Tuning a minibinder against a bacterial phosphotransferase

The starting design was a 94-residue helical minibinder lying against a phosphotransferase from Pseudomonadota, possibly a single domain of that enzyme. Nothing was assayed, so all structures and effects on binding are model predictions.

Target sequence: MNTQTIPFSGLTPDTILAAVDSVGLLSDGRLLALNSYENRVYQVGIENAAPIIVKFYRPERWSDAAILEEHAFLAELADSELPITPALSFDGHTLFYCAGFRFALFPKQKWTRTRNSRLRNL

Starting design: DDDDEEELYALIEALMLIAEEAFEKGEEVLEEDSDDYKEFLEMVKEYAKKSEKNRKILIKIFEALMKRAATSPFFKNPKIKSFIIEVLYELYLQ

The two are predicted to dock like this:
């Protein structure tokens, strides 16, 4: 019996919320799928806090080393005033597992231009 | 801006996947006329054309990538280094 891997089979809303909860956050059940190249990225609502971004890495496409290299590169770019946020760390780790999926968490990016205005237009 | 940010993350994701594939499979994966190489270069050019800000962002990213190529096994492939240099050349010529 040979198992055939179907990417992201079983990545249900409940699984996504469980993954976020597994690092110690309190998801509130709100999900929004975001664009990504070959991974799956979701905005997840957090109880009494700003939403976060969770990225699930395509099985068998990414090594753990490649994922960690991405995290290190994003951290370097964030230090360069780019509109890039680094992965969130929980207990000293940025890569996590839940239900056979690998994932990382990011703050919801709040790109705010240096525009101090309440433009009132309708 | 939100579309620009998502597009930038998609570019970085595509770059990392190309680098991983080149690391895993060696030089024969990254041919200069391969469809993956051409598609990525077009993504870079389209993002850069949107604004001078976008072009400068890409220059900073690829300069940082060149710096990492000295220490990261994922970017030491000679074809990846040549590709990074070609991208920077195109970006500086705009």
């Amino acid at each position: 019996m040979n198992t055939q891997t179907i990417p992201f089979s079983g990545l249900t809303p409940d699984t996504i919320l469980a993954a976020v909860d597994s690092v110690g956050l309190l998801s509130d059940g709100r999900l929004l799928a975001l664009n990504s190249y070959e991974n799956r990225v979701y905005q997840v609502g957090i109880e009494n806090a700003a939403p976060i971004i969770v990225k699930f890495y395509r099985p068998e496409r990414w090594s753990d080393a490649a994922i960690l290299e991405e995290h290190a590169f994003l951290a370097e770019l964030a230090d360069s005033e780019l509109p890039i946020t680094p992965a969130l760390s929980f207990d000293g780790h940025t890569l996590f597992y839940c239900a056979g999926f690998r994932f990382a968490l990011f703050p919801k990016q709040k790109w705010t231009r240096t525009r101090n205005s309440r433009l009132r237009n309708l | 801006d939100d579309d620009d940010e998502e597009e930038l993350y998609a570019l970085i994701e595509a770059l990392m996947l190309i680098a991983e594939e080149a690391f895993e499979k060696g030089e024969e994966v990254l041919e200069e006329d391969s469809d993956d190489y051409k598609e990525f270069l077009e993504m870079v050019k389209e993002y850069a054309k949107k604004s001078e800000k976008n072009r400068k962002i890409l220059i900073k990213i690829f300069e940082a990538l060149m710096k990492r190529a000295a220490t990261s096994p994922f970017f030491k492939n000679p074809k990846i280094k040549s590709f990074i240099i070609e991208v920077l050349y195109e970006l500086y010529l705009q």

The binder's first helix ran from target Trp111, past Ile84, to Tyr37 and Trp62. Its third helix and the following loop covered a target helix bearing Glu69, Phe73 and Leu77. This design served as the current lead at the outset. Below, residues are the binder's unless attributed to the target.

Trial 1. The predicted effect of E20M/D36L on binding, judged against the current lead, was neutral. In the first helix, Met20 gave up glutamate's hydrogen bond to target Ser63 but lay against target Arg61, Trp62 and Ala66. Leu36, in the second helix, reached target Tyr37. The added nonpolar contact may have offset the lost bond.

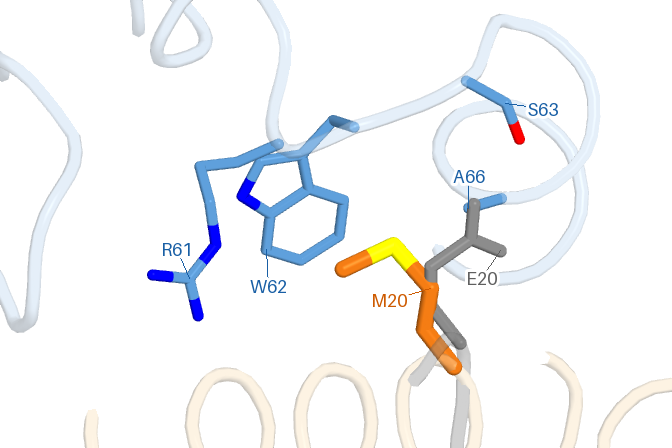
E20M near target Arg61, Trp62, Ser63 and Ala66, with the old side chain gray, the new one orange and target residues blue. In every panel, a dashed line is a polar contact in that particular model; the discussion ignores those that don't recur across predictions.

Trial 2. Variant A10N/I12V had lower predicted affinity than the current lead. Ile12 had rested on target Leu74 and Ile84, whereas the shorter valine met target Phe73 instead. Asn10 only grazed the target. Nearby Glu13 lost hydrogen bonds to the backbone of target Glu38 and Asn39, which new salt bridges apparently did not make up for.

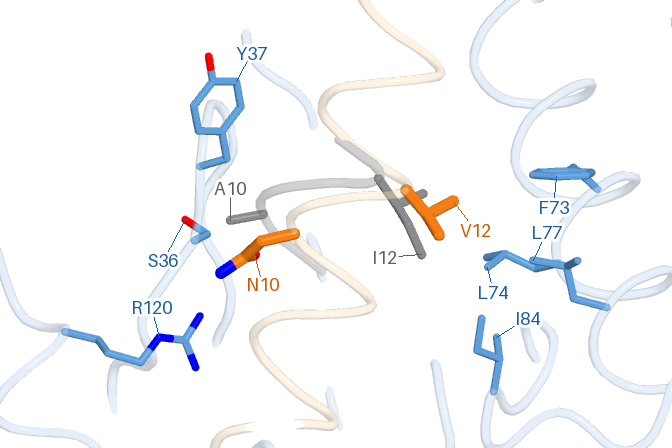
A10N and I12V with target Tyr37, Phe73, Leu74 and Ile84.

Trial 3. Relative to the current lead, A10N/Y89K made a poorer binder in the model. Asn10 again made only glancing contact, and position 89, in the fourth helix, stayed off the interface. Hydrogen bonds from Tyr9 to target Thr85 and from Glu13 to target Glu38 disappeared. Asn10 may have disturbed its neighbors, though it was never tested alone.

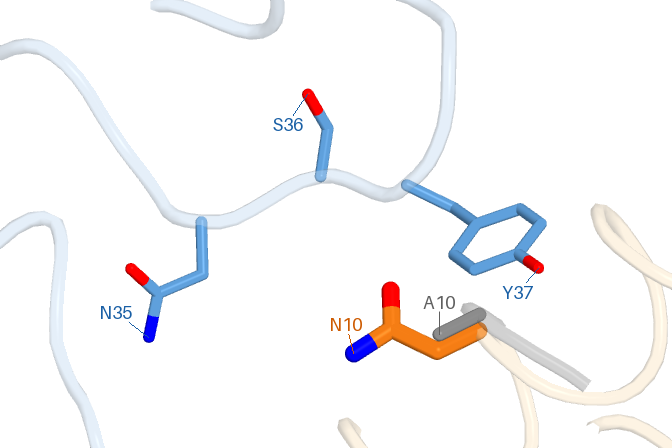
A10N beside target Asn35, Ser36 and Tyr37.

Trial 4. The computed effect of E5R/E13D/K60F was neutral. The shorter Asp13 lost glutamate's backbone hydrogen bonds but kept a bond to target Asn39 and paired with target Lys55, at the price of approaching negatively charged target Glu70. Arg5 exchanged target Trp111 for the backbone of Lys108, and Phe60, in the third helix, added target Ser80 to its contact with Leu82.

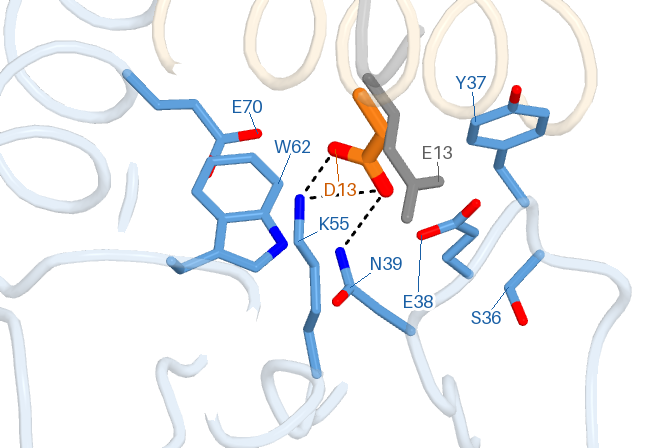
E13D among target Tyr37, Asn39, Lys55 and Glu70.

Trial 5. The predicted binding call for E6I/L17Q/E21Y was a loss. Along the first helix, Ile6 could not make glutamate's hydrogen bond to target Asn35, Gln17 no longer reached target Arg61, and uncharged Tyr21 touched that arginine without the former salt bridge. Losing these polar partnerships plausibly contributed.

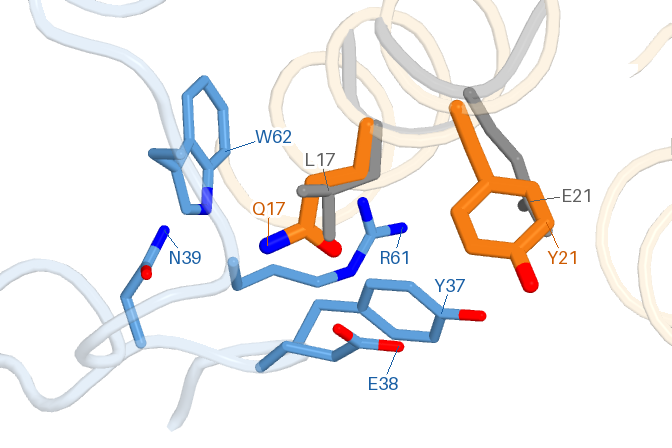
L17Q and E21Y facing target Tyr37, Glu38, Arg61 and Trp62.

Trial 6. The predicted effect of E13L/E20Q/F75V was a large reduction in binding. The variant could not be placed reliably, so its contacts are unknown. Leucine cannot reproduce Glu13's hydrogen bonds to the target's Tyr37–Asn39 stretch, a plausible cause. However, Glu20's bond to target Ser63 and loop residue Phe75's contact with target Glu69 were also at stake.

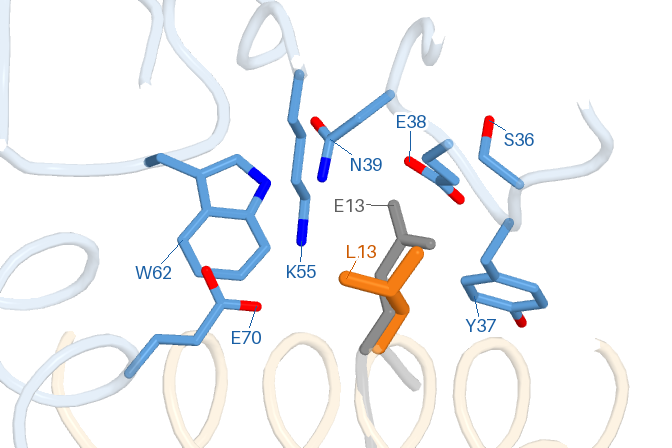
E13L laid onto the earlier design's pose, near target Tyr37, Glu38 and Asn39.

Trial 7. Variant L17R/E39Q/I57V had predicted affinity similar to the current lead's. Arg17 formed a salt bridge with target Glu38, but left target Trp62 and sat near positively charged target Arg61, so attraction and repulsion may have cancelled. Val57 kept target Pro83 but lost Leu82, while position 39 contributed little in either form.

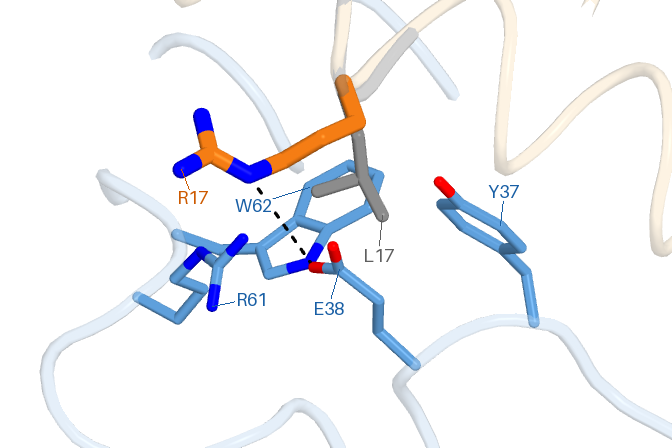
L17R with target Tyr37, Glu38, Arg61 and Trp62.

Trial 8. Relative to the current lead, A14S/R68I/F74M was predicted to bind far more poorly. No trustworthy complex emerged. Isoleucine removed the charge with which Arg68 had bridged target Glu69 and Glu76. Methionine replaced a ring lying over target Ala65, Ala66 and Glu69, and serine put a hydroxyl where Ala14 had met target Tyr37. Any of these could have mattered.

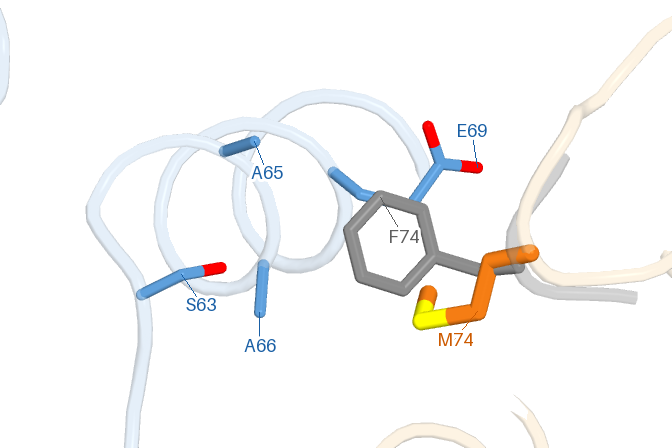
F74M laid onto the earlier design's pose, beside target Ala65, Ala66 and Glu69.

Trial 9. The predicted effect of Y9Q/E20M/L65A was favorable, and this variant became the current lead. Gln9 gave up tyrosine's hydrogen bonds to target Thr85, Ala65 only brushed target Phe73, and Met20 rested on target Trp62 and Ala66. The binder shifted, bringing Met16 onto target Phe73 and Asp2 onto target Lys110, while Glu13 left target Tyr37. Smaller side chains at 9 and 65 may have allowed this reseating, since E20M had brought no gain alongside D36L.

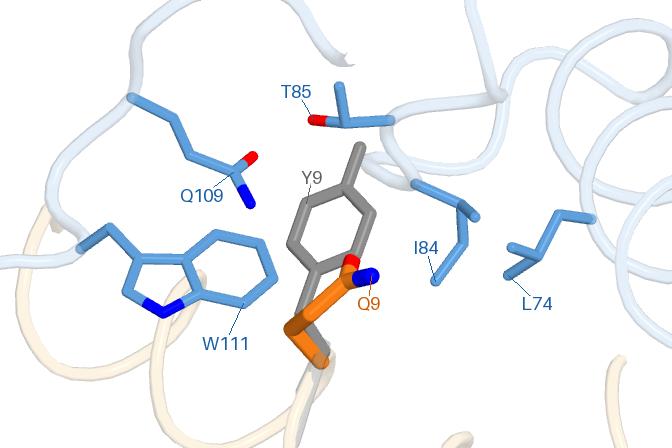
Y9Q with the old binder laid onto the new pose, near target Ile84, Thr85 and Gln109.

Trial 10. The modelled binding call for E46R/K60M was a loss. Glu46, in the second helix, had paired with target Arg120, and reversing its charge removed that contact. Met60 still touched target Leu82, as lysine had. The binder moved and lost contacts with target Arg118, Leu119 and Leu122, making the charge reversal the likelier cause.

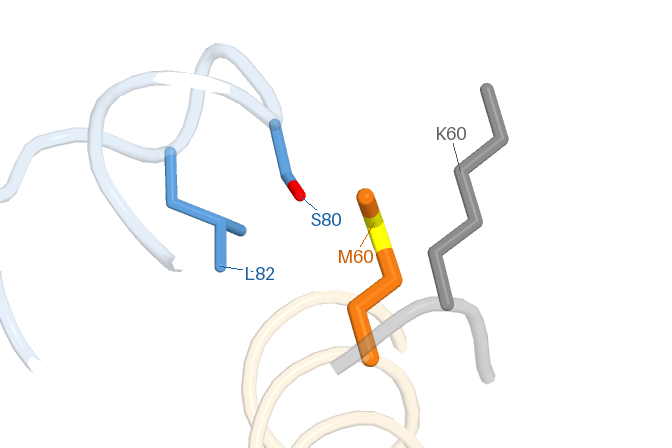
K60M next to target Ser80 and Leu82.

Trial 11. The predicted effect of F40L/V87I, judged against the current lead, was a large improvement, and both mutations were carried forward. Neither Leu40 in the second helix nor Ile87 in the fourth held any lasting contact with the target, so direct contacts do not explain the gain. They may have adjusted the binder's own packing. Met16 now reached target Leu74 and Met20 reached target Ile67 and Glu70, while Ile12 loosened its hold.

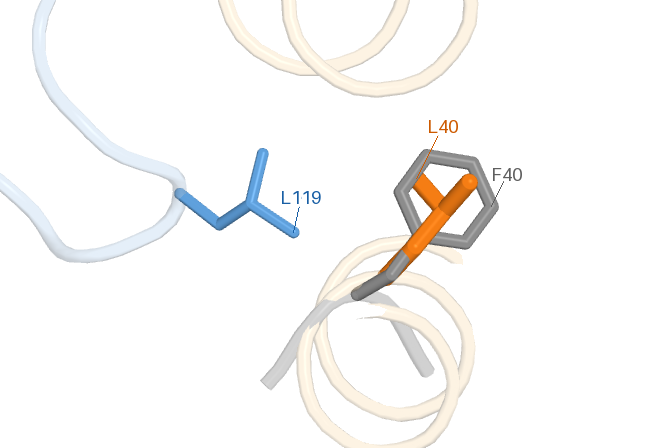
F40L near target Leu119.

Trial 12. Variant E6Q/I12V had lower predicted affinity than the current lead. Gln6 stayed on target Trp111, and Val12 actually engaged target Phe73, Leu74, Leu77 and Ile84. However, Asp2 lost its salt bridge to target Lys110, and Met16 lost target Leu74. Closer contact at one position may have cost the fit elsewhere.

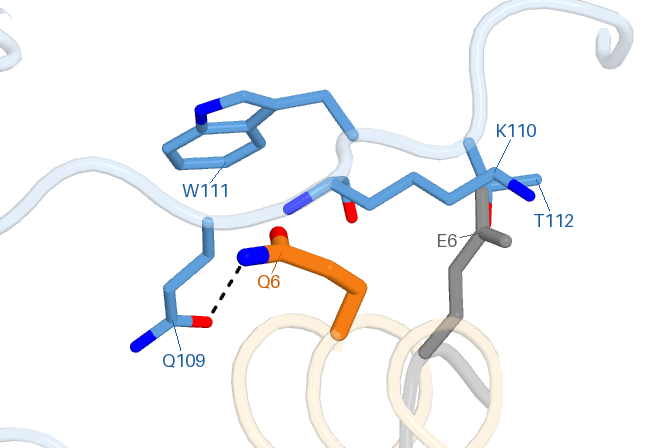
E6Q beside target Gln109, Lys110 and Trp111.

Trial 13. Relative to the current lead, D1N/S82A made an equivalent binder in the model. Neither the N-terminal residue nor position 82 in the fourth helix engaged the target before or after, consistent with their tolerating small changes.

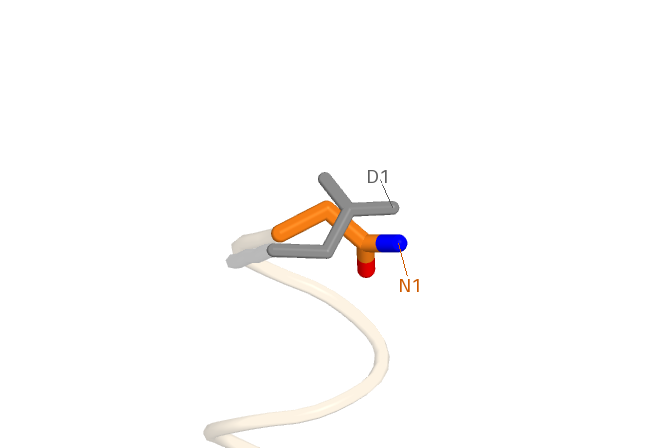
D1N, with no target residue close enough to be drawn.

Trial 14. The computed effect of E5K/E6R/A14L was strongly detrimental. Both glutamates had lain against target Trp111. Lys5 moved to target Gln109, Arg6 lost contact, and the bulkier Leu14 met target Tyr37 as the binder shifted. Placing positive charges near target Lys110 may have helped dislodge this end of the first helix.

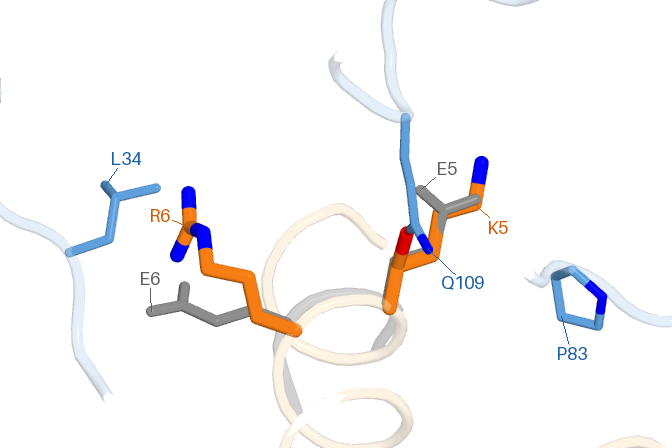
E5K and E6R with the old binder laid onto the new pose, near target Leu34, Pro83 and Gln109.

Trial 15. The predicted binding call for D3K/S72T was no change. Position 3 stayed clear of the target, and loop residue Thr72 skimmed target Glu69 as serine had. Arg68 traded its salt bridge with target Glu69 for a hydrogen bond to the backbone of target Ala72.

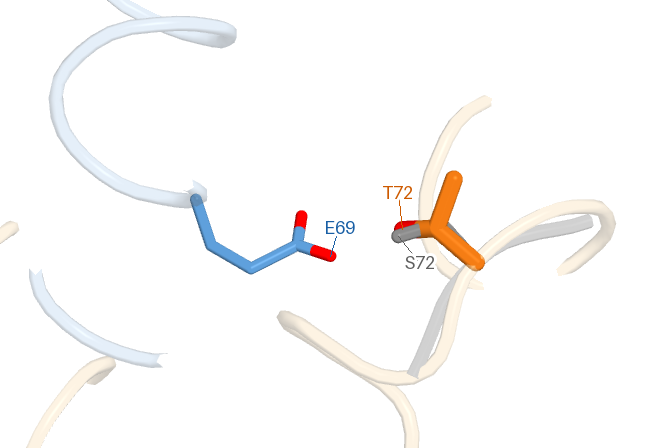
S72T beside target Glu69.

Trial 16. The predicted effect of F23S/F74G was a large reduction in binding. Phe23 had covered target Ala65, Ala66 and Glu69, and Phe74 had covered target Glu69, Glu70 and Phe73. Ser23 lost contact, and Gly74 offered only a backbone hydrogen bond to target Glu69. Removing both rings probably left this helix face poorly covered.

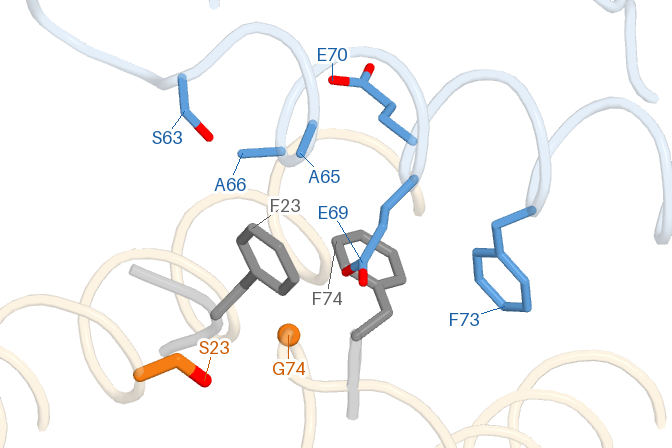
F23S and F74G opposite target Ala65, Ala66, Glu69, Glu70 and Phe73.

Trial 17. Variant E5V/F23Y had lower predicted affinity than the current lead. Val5 preserved the contacts with target Pro83 and Trp111, but Tyr23 came away from the target helix. The binder shifted and Asp2 lost target Lys110. Tyrosine's added hydroxyl may have suited the small target alanines poorly.

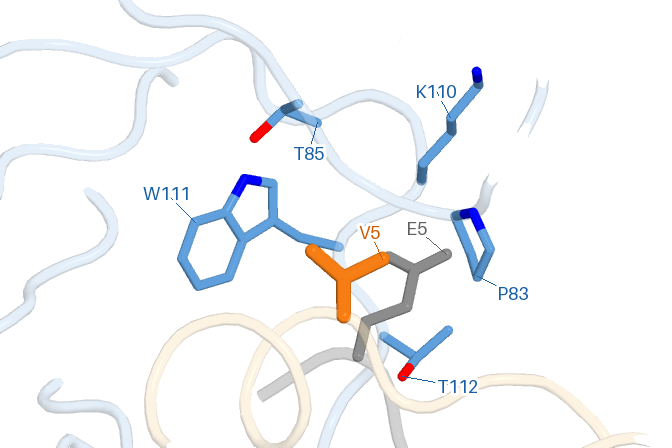
E5V with the old binder laid onto the new pose, near target Pro83, Lys110 and Trp111.

Trial 18. Relative to the current lead, E5I/S72T was predicted to bind about equally well. Ile5 kept target Trp111 but lost Pro83, and Thr72 remained marginal. As the binder moved, Glu6 and Gln9 left target Trp111, perhaps compensated by Ile12 meeting target Ile84 and Glu13 pairing with target Lys55.

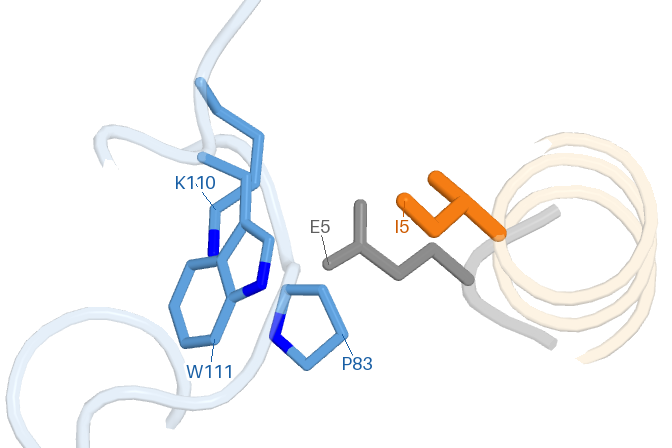
E5I with target Pro83, Lys110 and Trp111.

Trial 19. The predicted effect of E6M/E13L/F74L was strongly detrimental. Met6 lost target Trp111, while Leu13 touched target Leu122 where glutamate had no longer held a stable contact. Leu74 kept target Glu69 and Phe73 but missed Glu70, and Ala64 slipped off target Phe73. Leucine may have been an inadequate substitute for the ring, though the mutations cannot be separated.

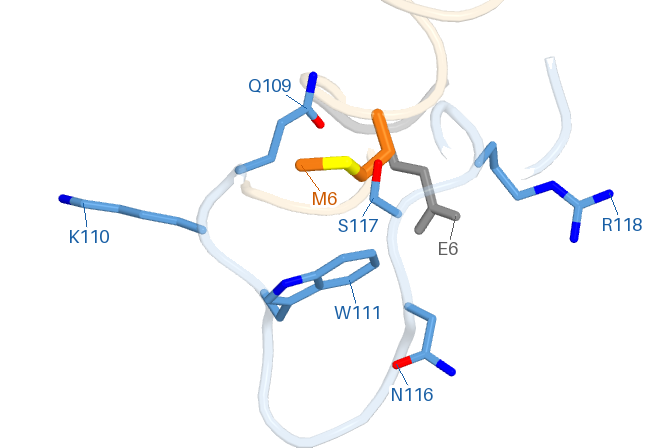
E6M near target Lys110, Trp111 and Arg118.

The best design was the lead from trial 11, Y9Q/E20M/F40L/L65A/V87I, with a confidently modelled interface and far better predicted binding than the start.

Final design: DDDDEEELQALIEALMLIAMEAFEKGEEVLEEDSDDYKELLEMVKEYAKKSEKNRKILIKIFEAAMKRAATSPFFKNPKIKSFIIEILYELYLQ

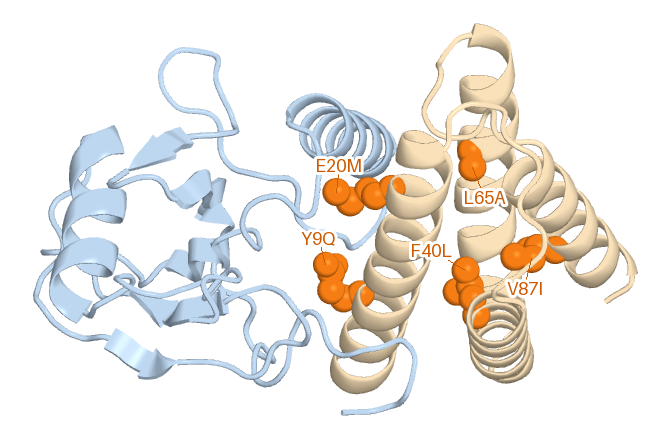
The final complex, with the target pale blue, the binder pale orange and the side chains that differ from the start as orange spheres.

For this target, the predictions favored nonpolar coverage of its helix from Ala65 to Leu77 and the neighboring Trp62. Flexible methionines at binder positions 16 and 20 and phenylalanines at 23, 74 and 75 supplied it, helped by small alanines at 64 and 65. Leu8, Leu17, Ile57 and Ile61 extended the greasy surface. Around it, the binder's charges complemented the target's: Arg68 met target Glu69 and Glu76, while Asp2, Glu21 and Glu39 met target Lys110, Arg61 and Arg120. Glu5, Glu6 and Gln9 lay against target Trp111, and Glu24 hydrogen-bonded to target Ser63. The best predictions also carried Leu40 and Ile87 together, away from the interface.

The predictions argued against replacing Phe23, Phe74 or Glu6, and against Asn10, Val12, Leu13 or positive charges at both 5 and 6. Each came with other mutations, so these are recurring or suggestive patterns rather than isolated effects.